Researcher: The target is tryptophan 2,3-dioxygenase, with this sequence: MSGGCPYFEKKHLLFKSKLLRNEEEADDSQKGINKASEGGIIYGDYLQLDKVVTAQVLQSELKGNKIHDEHLFIVTHQAYELWFKQILWELDSVREIFISGHVSTSESKSTLTNISIRAVCLFFFLN

The starting minibinder is: MTFDYYKDKIDEKVEEIKEVMNENNEEAKEILEQLLKPAKKLLKKFEFFDDSLKFSSDIKKIRD

In silico complex, binder last:
């Protein structure tokens, strides 16, 4: 938490605030526990964590000779796949701005500045 | 998928950006360089972990 990029901390705090408000509004009703019908969503459903944390299927275990280290191999590669996807997402955003020809608008400059800030934050996160 | 795949994908996107930007546009170059720093760091970390893990012949056999 401390020493993290201010941009990520601000976004995390805003999302966390929304999660806490939804939890306070959830009562004994099963609707509030299971659904975010009032415009909020539960953290695990938002990130689809059930899909993320169940996607580790060891081929060695399926073949009857479990290799313990295979789990780390899978998790490590899955984590890097997501970070590469984020990098490509930002690169594609830069590309779209320059293709548009509207590079000098205040909106485009703000977007490019935010892309640069996120890139710096990610660099520190990876160190 | 391997780190070569993502290295190639990143290189391809960078070349696409260079084709649509003026090569003398210093703001565009700076933004691209800022994005490439974490990209290169990520590629380096991925290569290190992949090399460390695949020294095991058991893991290599599973992946084919």
């Amino acid at each position: 938490m401390s020493g993290g990029c201010p941009y990520f901390e601000k976004k995390h705090l805003l999302f966390k605030s929304k999660l806490l408000r939804n939890e306070e509004e959830a009562d004994d009703s099963q609707k509030g526990i299971n659904k975010a019908s009032e415009g909020g969503i539960i953290y695990g459903d938002y990130l689809q964590l059930d899909k993320v944390v169940t996607a580790q299927v060891l081929q060695s275990e399926l073949k009857g000779n479990k290799i313990h280290d295979e789990h780390l191999f899978i998790v490590t590669h899955q984590a890097y796949e997501l970070w590469f996807k984020q990098i490509l997402w930002e690169l594609d955003s830069v590309r779209e701005i320059f293709i548009s020809g509207h590079v000098s608008t205040s909106e485009s400059k703000s977007t490019l500045t935010n892309i640069s800030i996120r890139a710096v934050c990610l660099f520190f996160f990876l160190n | 998928m391997t780190f070569d795949y993502y290295k190639d994908k990143i290189d391809e996107k960078v070349e696409e950006i260079k084709e649509v930007m003026n090569e003398n546009n210093e703001e565009a170059k700076e933004i691209l360089e800022q994005l490439l720093k974490p990209a290169k760091k990520l590629l380096k970390k991925f290569e290190f972990f992949d090399d460390s893990l695949k020294f095991s012949s058991d893991i290599k056999k599973i992946r084919d």

Modeller: All the structures and binding effects here come from computed models of the complex, not from measurements.

Researcher: What is your verdict on A28S+L42G: a help, a hindrance, or neither?

Modeller: A large hindrance, by prediction. In the starting binder's second helix, A28 rests against target F98, and L42 sits among target Y80, W83, F84 and L126. The mutant has no reliable modelled pose. Glycine would empty that hydrophobic patch and loosen the helix, a plausible cause, though serine may contribute.

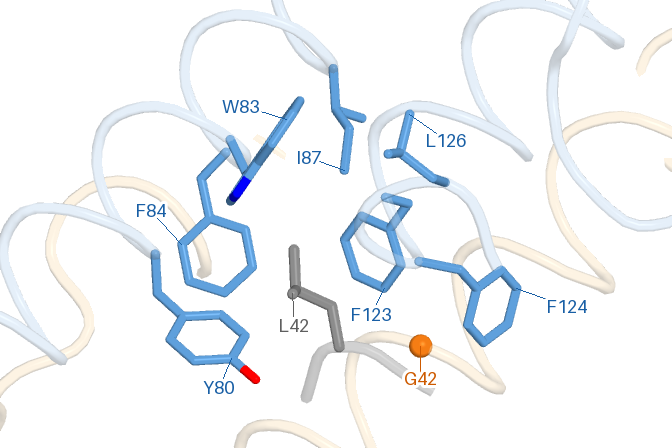
Binder swap L42G among target Y80, W83, F84 and L126, with the old side chain gray, the new orange and target residues blue. In every panel, a dashed line is a polar contact in that particular model; the description keeps to bonds found in a majority of the models.

Researcher: Would one anticipate L35F+D50S binding less well than the running best?

Modeller: Yes, weaker binding is anticipated. Binder L35, in the second helix, contacts target E90, L91, I115 and A119. Phenylalanine trades I115 for I87, while binder P38 loses I87, so the ring may crowd its neighbours. Binder S50 keeps aspartate's hydrogen bond to target H77, though losing the charge could also matter.

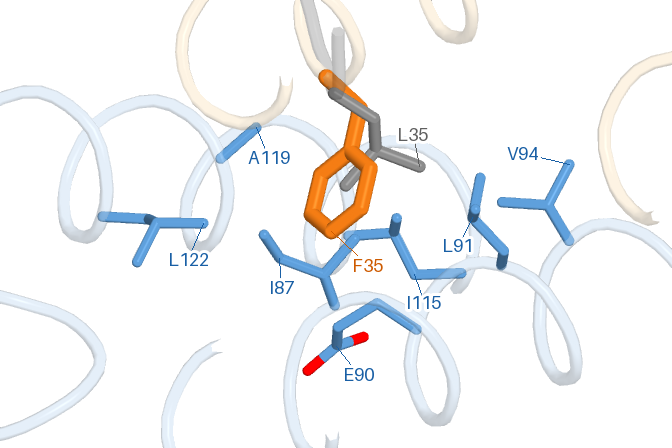
Binder swap L35F near target I87, E90, L91, I115 and A119.

Researcher: Rate I62Y as a modification to the binder.

Modeller: Neutral, most likely, so the starting design stays. In the binder's third helix, I62 meets target S60, I67 and E70, whereas tyrosine meets Q59 and S60. The contacts shift without an evident net gain.

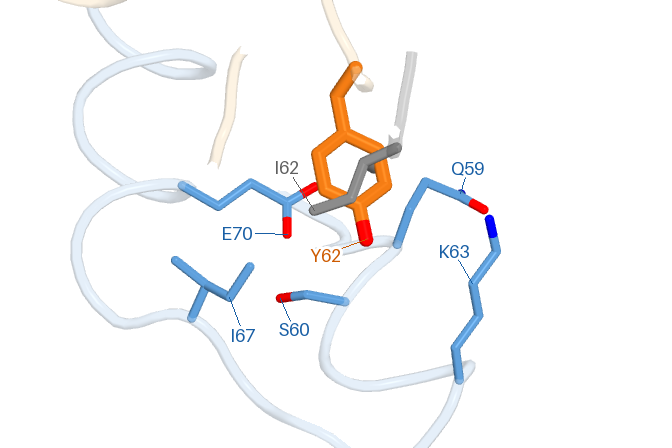
Binder swap I62Y near target Q59, S60, I67 and E70.

Researcher: If we introduce N25S, should we expect the binder to improve?

Modeller: Yes, improvement is expected, and this becomes the running best. Binder N25, at the start of the second helix, only grazes target F98, and serine makes no lasting contact. However, neighbouring binder N24 now lies against target F98 and V103. The benefit may be indirect, with serine letting the preceding loop settle closer.

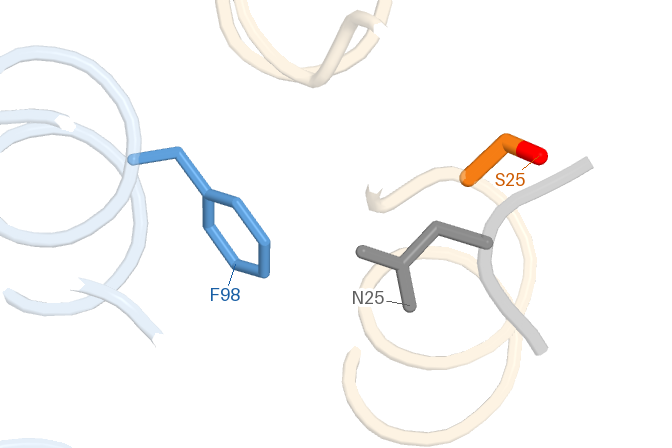
Binder swap N25S near target F98.

Researcher: Does N24D+E27N make the binder stick better?

Modeller: No, predicted binding is worse. Binder N24 gives up target F98 and V103 on becoming aspartate. Binder E27, early in the second helix, brushes target F98, V103 and K109, and asparagine does not. A charge may suit the hydrophobic patch poorly, or the acid near K109 may be missed.

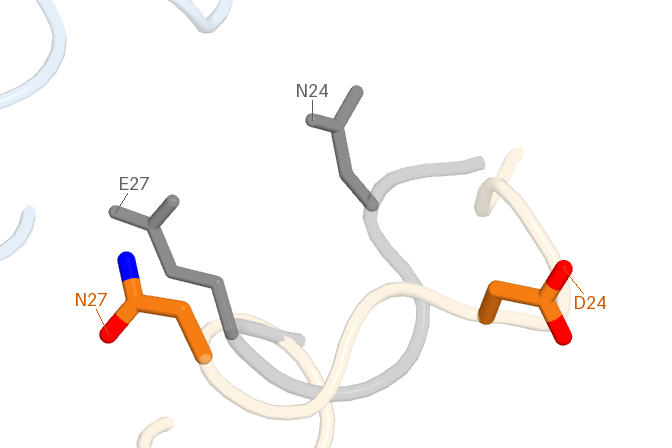
Binder swaps N24D+E27N, with the old binder laid onto the new pose and no target residue close enough to draw.

Researcher: Would K37H+L43D be a step backward?

Modeller: Yes, a long one in the models. Both sit in the binder's second helix. Histidine keeps K37's contact with target F123, but aspartate scarcely reaches target F84, which L43 covers. Binder Y6 also bonds differently to target E81. A charge beside an aromatic ring is the likelier culprit, though the swaps aren't separated.

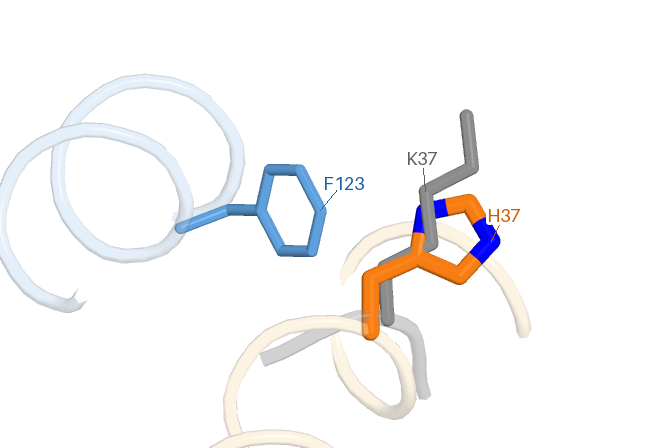
Binder swap K37H beside target F123.

Researcher: Your verdict on Y6F+I31L: help, hindrance, or neither?

Modeller: A large predicted hindrance. Y6, in the binder's first helix, hydrogen-bonds to target E81 and leans on F84 and L88. Phenylalanine, lacking the hydroxyl, loses the bond and L88. Leucine at binder position 31 adds target I115 and S116 to V94 and L112, but binder N24 loses its contacts. The hydroxyl may matter, although either swap could be responsible.

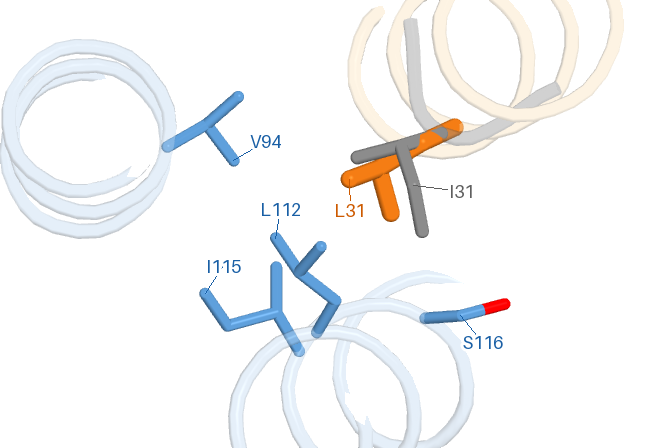
Binder swap I31L among target V94, L112, I115 and S116.

Researcher: Would one anticipate weaker binding from M21L+E27Y?

Modeller: Yes, that is the prediction. Binder M21, late in the first helix, skims target F98, and leucine loses touch. Binder Y27 replaces glutamate's light contacts with packing against target L112 and a hydrogen bond to T113, while binder N24 leaves F98. The new contacts apparently fail to offset less coverage of F98 or the lost acid.

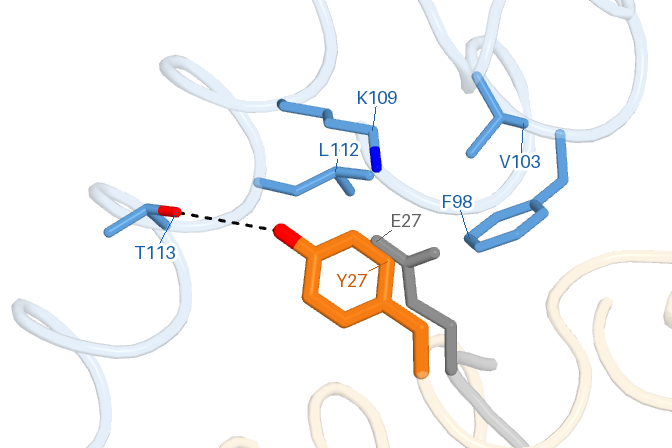
Binder swap E27Y near target F98, K109, L112 and T113.

Researcher: How do you rate A28I+L53D?

Modeller: Very harmful, most likely. Binder I28 still touches target F98, but binder N24 loses F98 and V103, perhaps pushed off by the extra bulk. In the loop after the binder's second helix, L53 contacts target F73, whereas aspartate finds no partner. Nearby target acids might repel it, so both swaps are suspects.

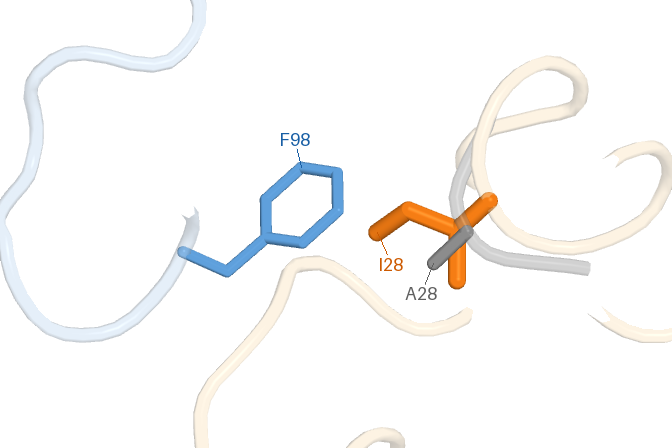
Binder swap A28I against target F98.

Researcher: With I17R+K45I, should we expect an improvement?

Modeller: No, expect a steep decline, with no dependable pose. Binder I17, in the first helix, nestles against target L91, V94 and R95. Arginine would put a positive charge into that largely hydrophobic site, beside another arginine. Binder K45 lies along target Y80 and hydrogen-bonds to the L126 backbone, which isoleucine's side chain cannot do. Either could explain it.

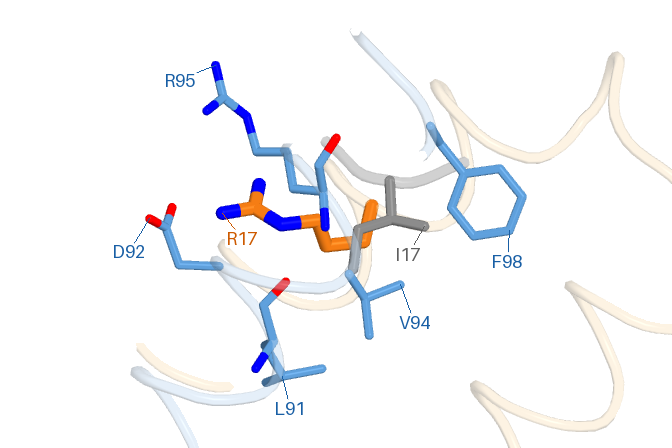
Binder swap I17R near target L91, V94 and R95, with the mutant laid onto the earlier design's pose.

Researcher: Does Y6R make the binder hold the target more tightly?

Modeller: No, it weakens modelled binding. Arginine forms a salt bridge with target E81 and keeps F84, but loses L88. Binder K45 and F49 also leave target Y80. Pairing charges seems a poor substitute for tyrosine's combination of ring and hydroxyl.

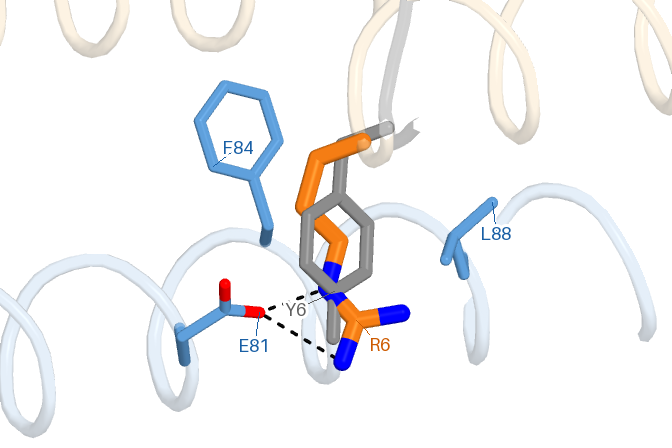
Binder swap Y6R near target E81, F84 and L88.

Researcher: Is F3V+I62F a step backward?

Modeller: No, a predicted step forward, and both swaps join the running best. Binder position 3 has no steady target contact with either residue. Binder I62 touches only target E70 at this stage, whereas phenylalanine spreads across Q59, S60, K63 and I67. That wider coverage may help, but tyrosine there was neutral earlier, so a ring alone is no explanation, and F3V could contribute indirectly.

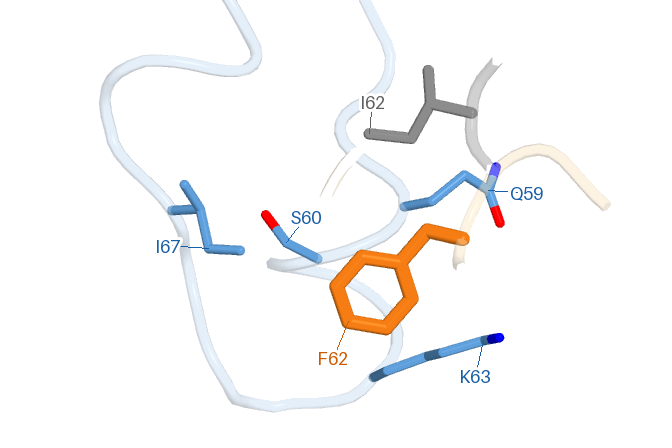
Binder swap I62F near target Q59, S60, K63 and I67, with the old binder laid onto the new pose.

Researcher: Does F46L+L53R count as a help, a hindrance, or neither?

Modeller: A help, the models say, and both carry forward. Leucine at binder position 46, in the second helix, keeps phenylalanine's contacts with target H77, Y80 and F84. Binder R53 exchanges leucine's contact with target F73 for a salt bridge to D69. A preference for positive charge here would also fit the decline with A28I+L53D, though neither mutant isolates position 53.

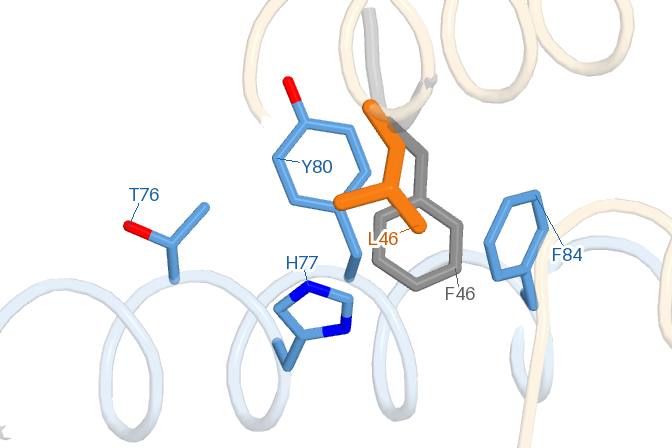
Binder swap F46L near target H77, Y80 and F84.

Researcher: Would one anticipate P38S binding less well than the running best?

Modeller: Yes, much weaker binding is anticipated. Binder P38, midway along the second helix, fits among target I87, A119, L122 and F123. Serine keeps only L122, and binder N24 loses its contacts too. Proline's compact nonpolar ring probably fills this hollow, and its kink may position the helix.

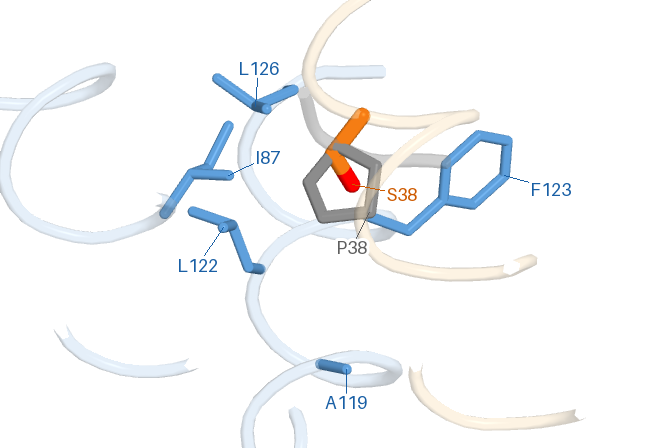
Binder swap P38S among target I87, A119, L122 and F123.

Researcher: Rate Q34L+L42M for binding.

Modeller: Harmful, most likely. Binder Q34, in the second helix, lightly touches target S116, A119 and V120, while leucine settles against S116. Binder M42 keeps leucine's partners, target Y80, W83, F84, I87 and L126. Binder P38 loses target A119, hinting at a shifted fit, but the contacts don't single out either swap.

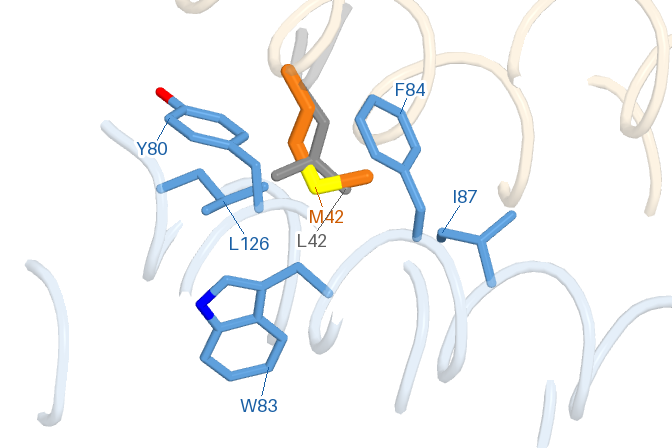
Binder swap L42M, from Q34L+L42M, among target Y80, W83, F84, I87 and L126.

Researcher: If we introduce L35Y+K45Q, should the binder improve?

Modeller: No, expect a large decline. Binder Y35 keeps leucine's partners, adds target I87 and hydrogen-bonds to the backbone of I115 and A119. Binder Q45 keeps lysine's bond to target L126 and adds one to Y80. Yet binder I10, E16 and N24 lose target I87, R95 and F98 respectively. As with phenylalanine, a ring at position 35 may be too bulky, though removing the lysine's charge could also cost something.

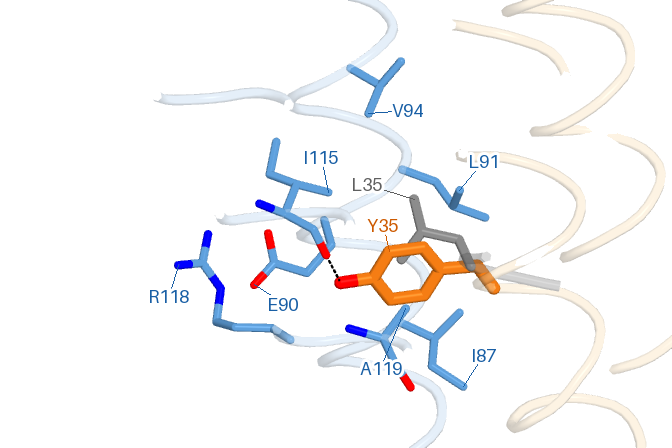
Binder swap L35Y near target I87, E90, L91, I115 and A119.

Researcher: Does L42M alone make the binder stick better?

Modeller: No, computed binding is worse, so this swap could account for the decline with Q34L+L42M. Methionine touches the same target residues as leucine, while binder L46 loses target F84 and binder I10 gains it. The contacts explain little, but branched leucine may fit more snugly than flexible methionine.

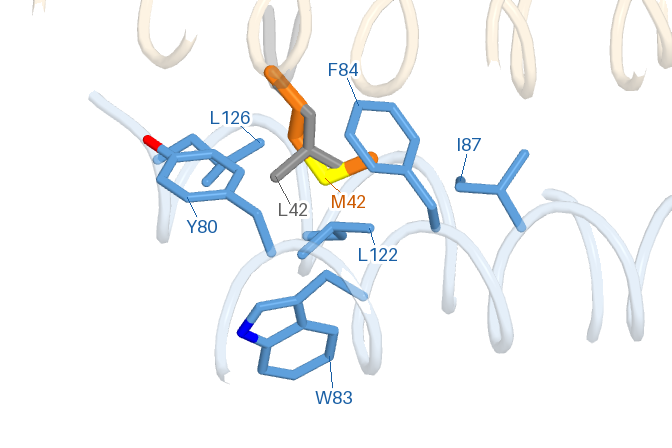
Binder swap L42M on its own among target Y80, W83, F84, I87 and L126.

Researcher: Would E16K set the binder back?

Modeller: No, the prediction is more like standing still, and the swap isn't kept. Binder E16, in the first helix, forms a salt bridge with target R95. Lysine loses the bridge but still lies along R95, and binder K13 no longer holds its like charge close to that arginine. The bridge may be worth little, or the changes may cancel.

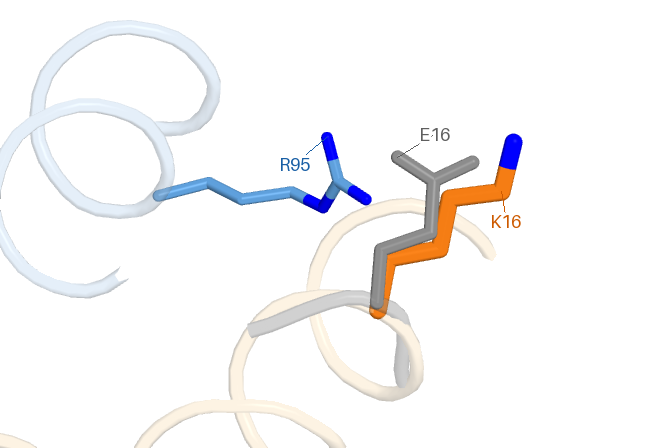
Binder swap E16K beside target R95.

Researcher: And your verdict on Y6P+S56A?

Modeller: A predicted hindrance. Proline at binder position 6 keeps target F84 but loses L88 and the hydrogen bond to E81. Binder S56, in the loop before the third helix, has only a faint contact with target I67, which alanine drops. Losing tyrosine is the likelier cause, since every mutant replacing it fares worse.

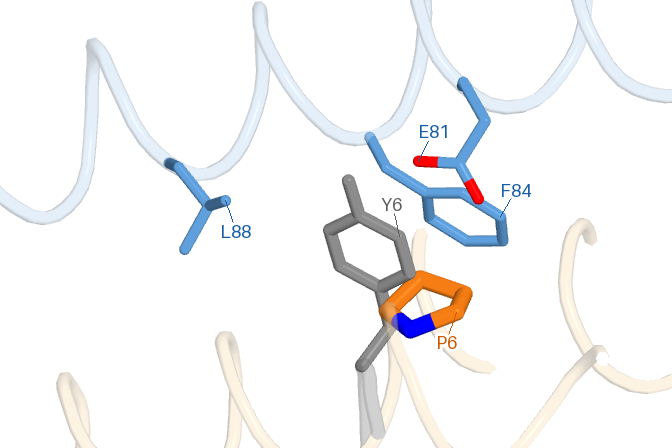
Binder swap Y6P near target E81, F84 and L88.

Researcher: Which design comes out best overall?

Modeller: The one carrying F3V+N25S+F46L+L53R+I62F, which has a confidently modelled interface and is predicted to bind far better than the start. Its sequence is: MTVDYYKDKIDEKVEEIKEVMNENSEEAKEILEQLLKPAKKLLKKLEFFDDSRKFSSDIKKFRD

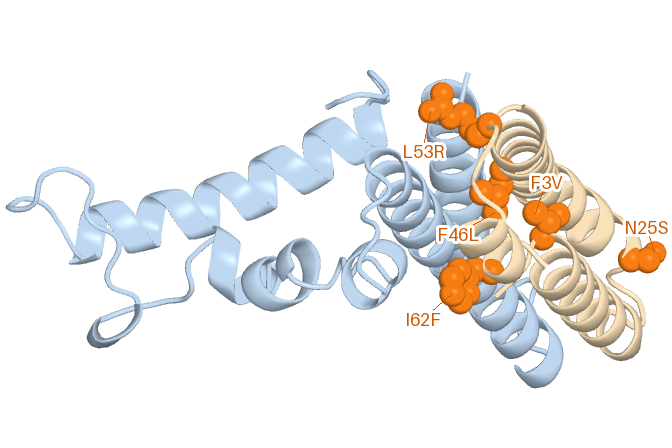
The final complex, with the target pale blue, the binder pale orange and side chains that differ from the start as orange spheres.

Researcher: What does this target want from a binder?

Modeller: The predictions favor closely fitted nonpolar side chains along its hydrophobic helical face. Binder P38 belongs against target I87, A119, L122 and F123, and binder L42 against Y80, W83, F84 and L126. Binder Y6 supplies a ring for target F84 and L88 and a hydroxyl for E81. Single swaps support each of those choices.

With less certainty, because the swaps come in pairs, they favor binder I17 and L35 around target L91, small A28 and neutral N24 by target F98, and L43 and L46 over target F84. Toward the edges, they favor binder S25 beside the loop, K45 reaching the target L126 backbone, R53 paired with target D69, and F62 near target Q59.

They argue against charges on the hydrophobic face, aromatic bulk at binder position 35, and replacing binder Y6, P38 or L42. An added hydrogen bond or salt bridge seems to be worth little if the surrounding fit suffers.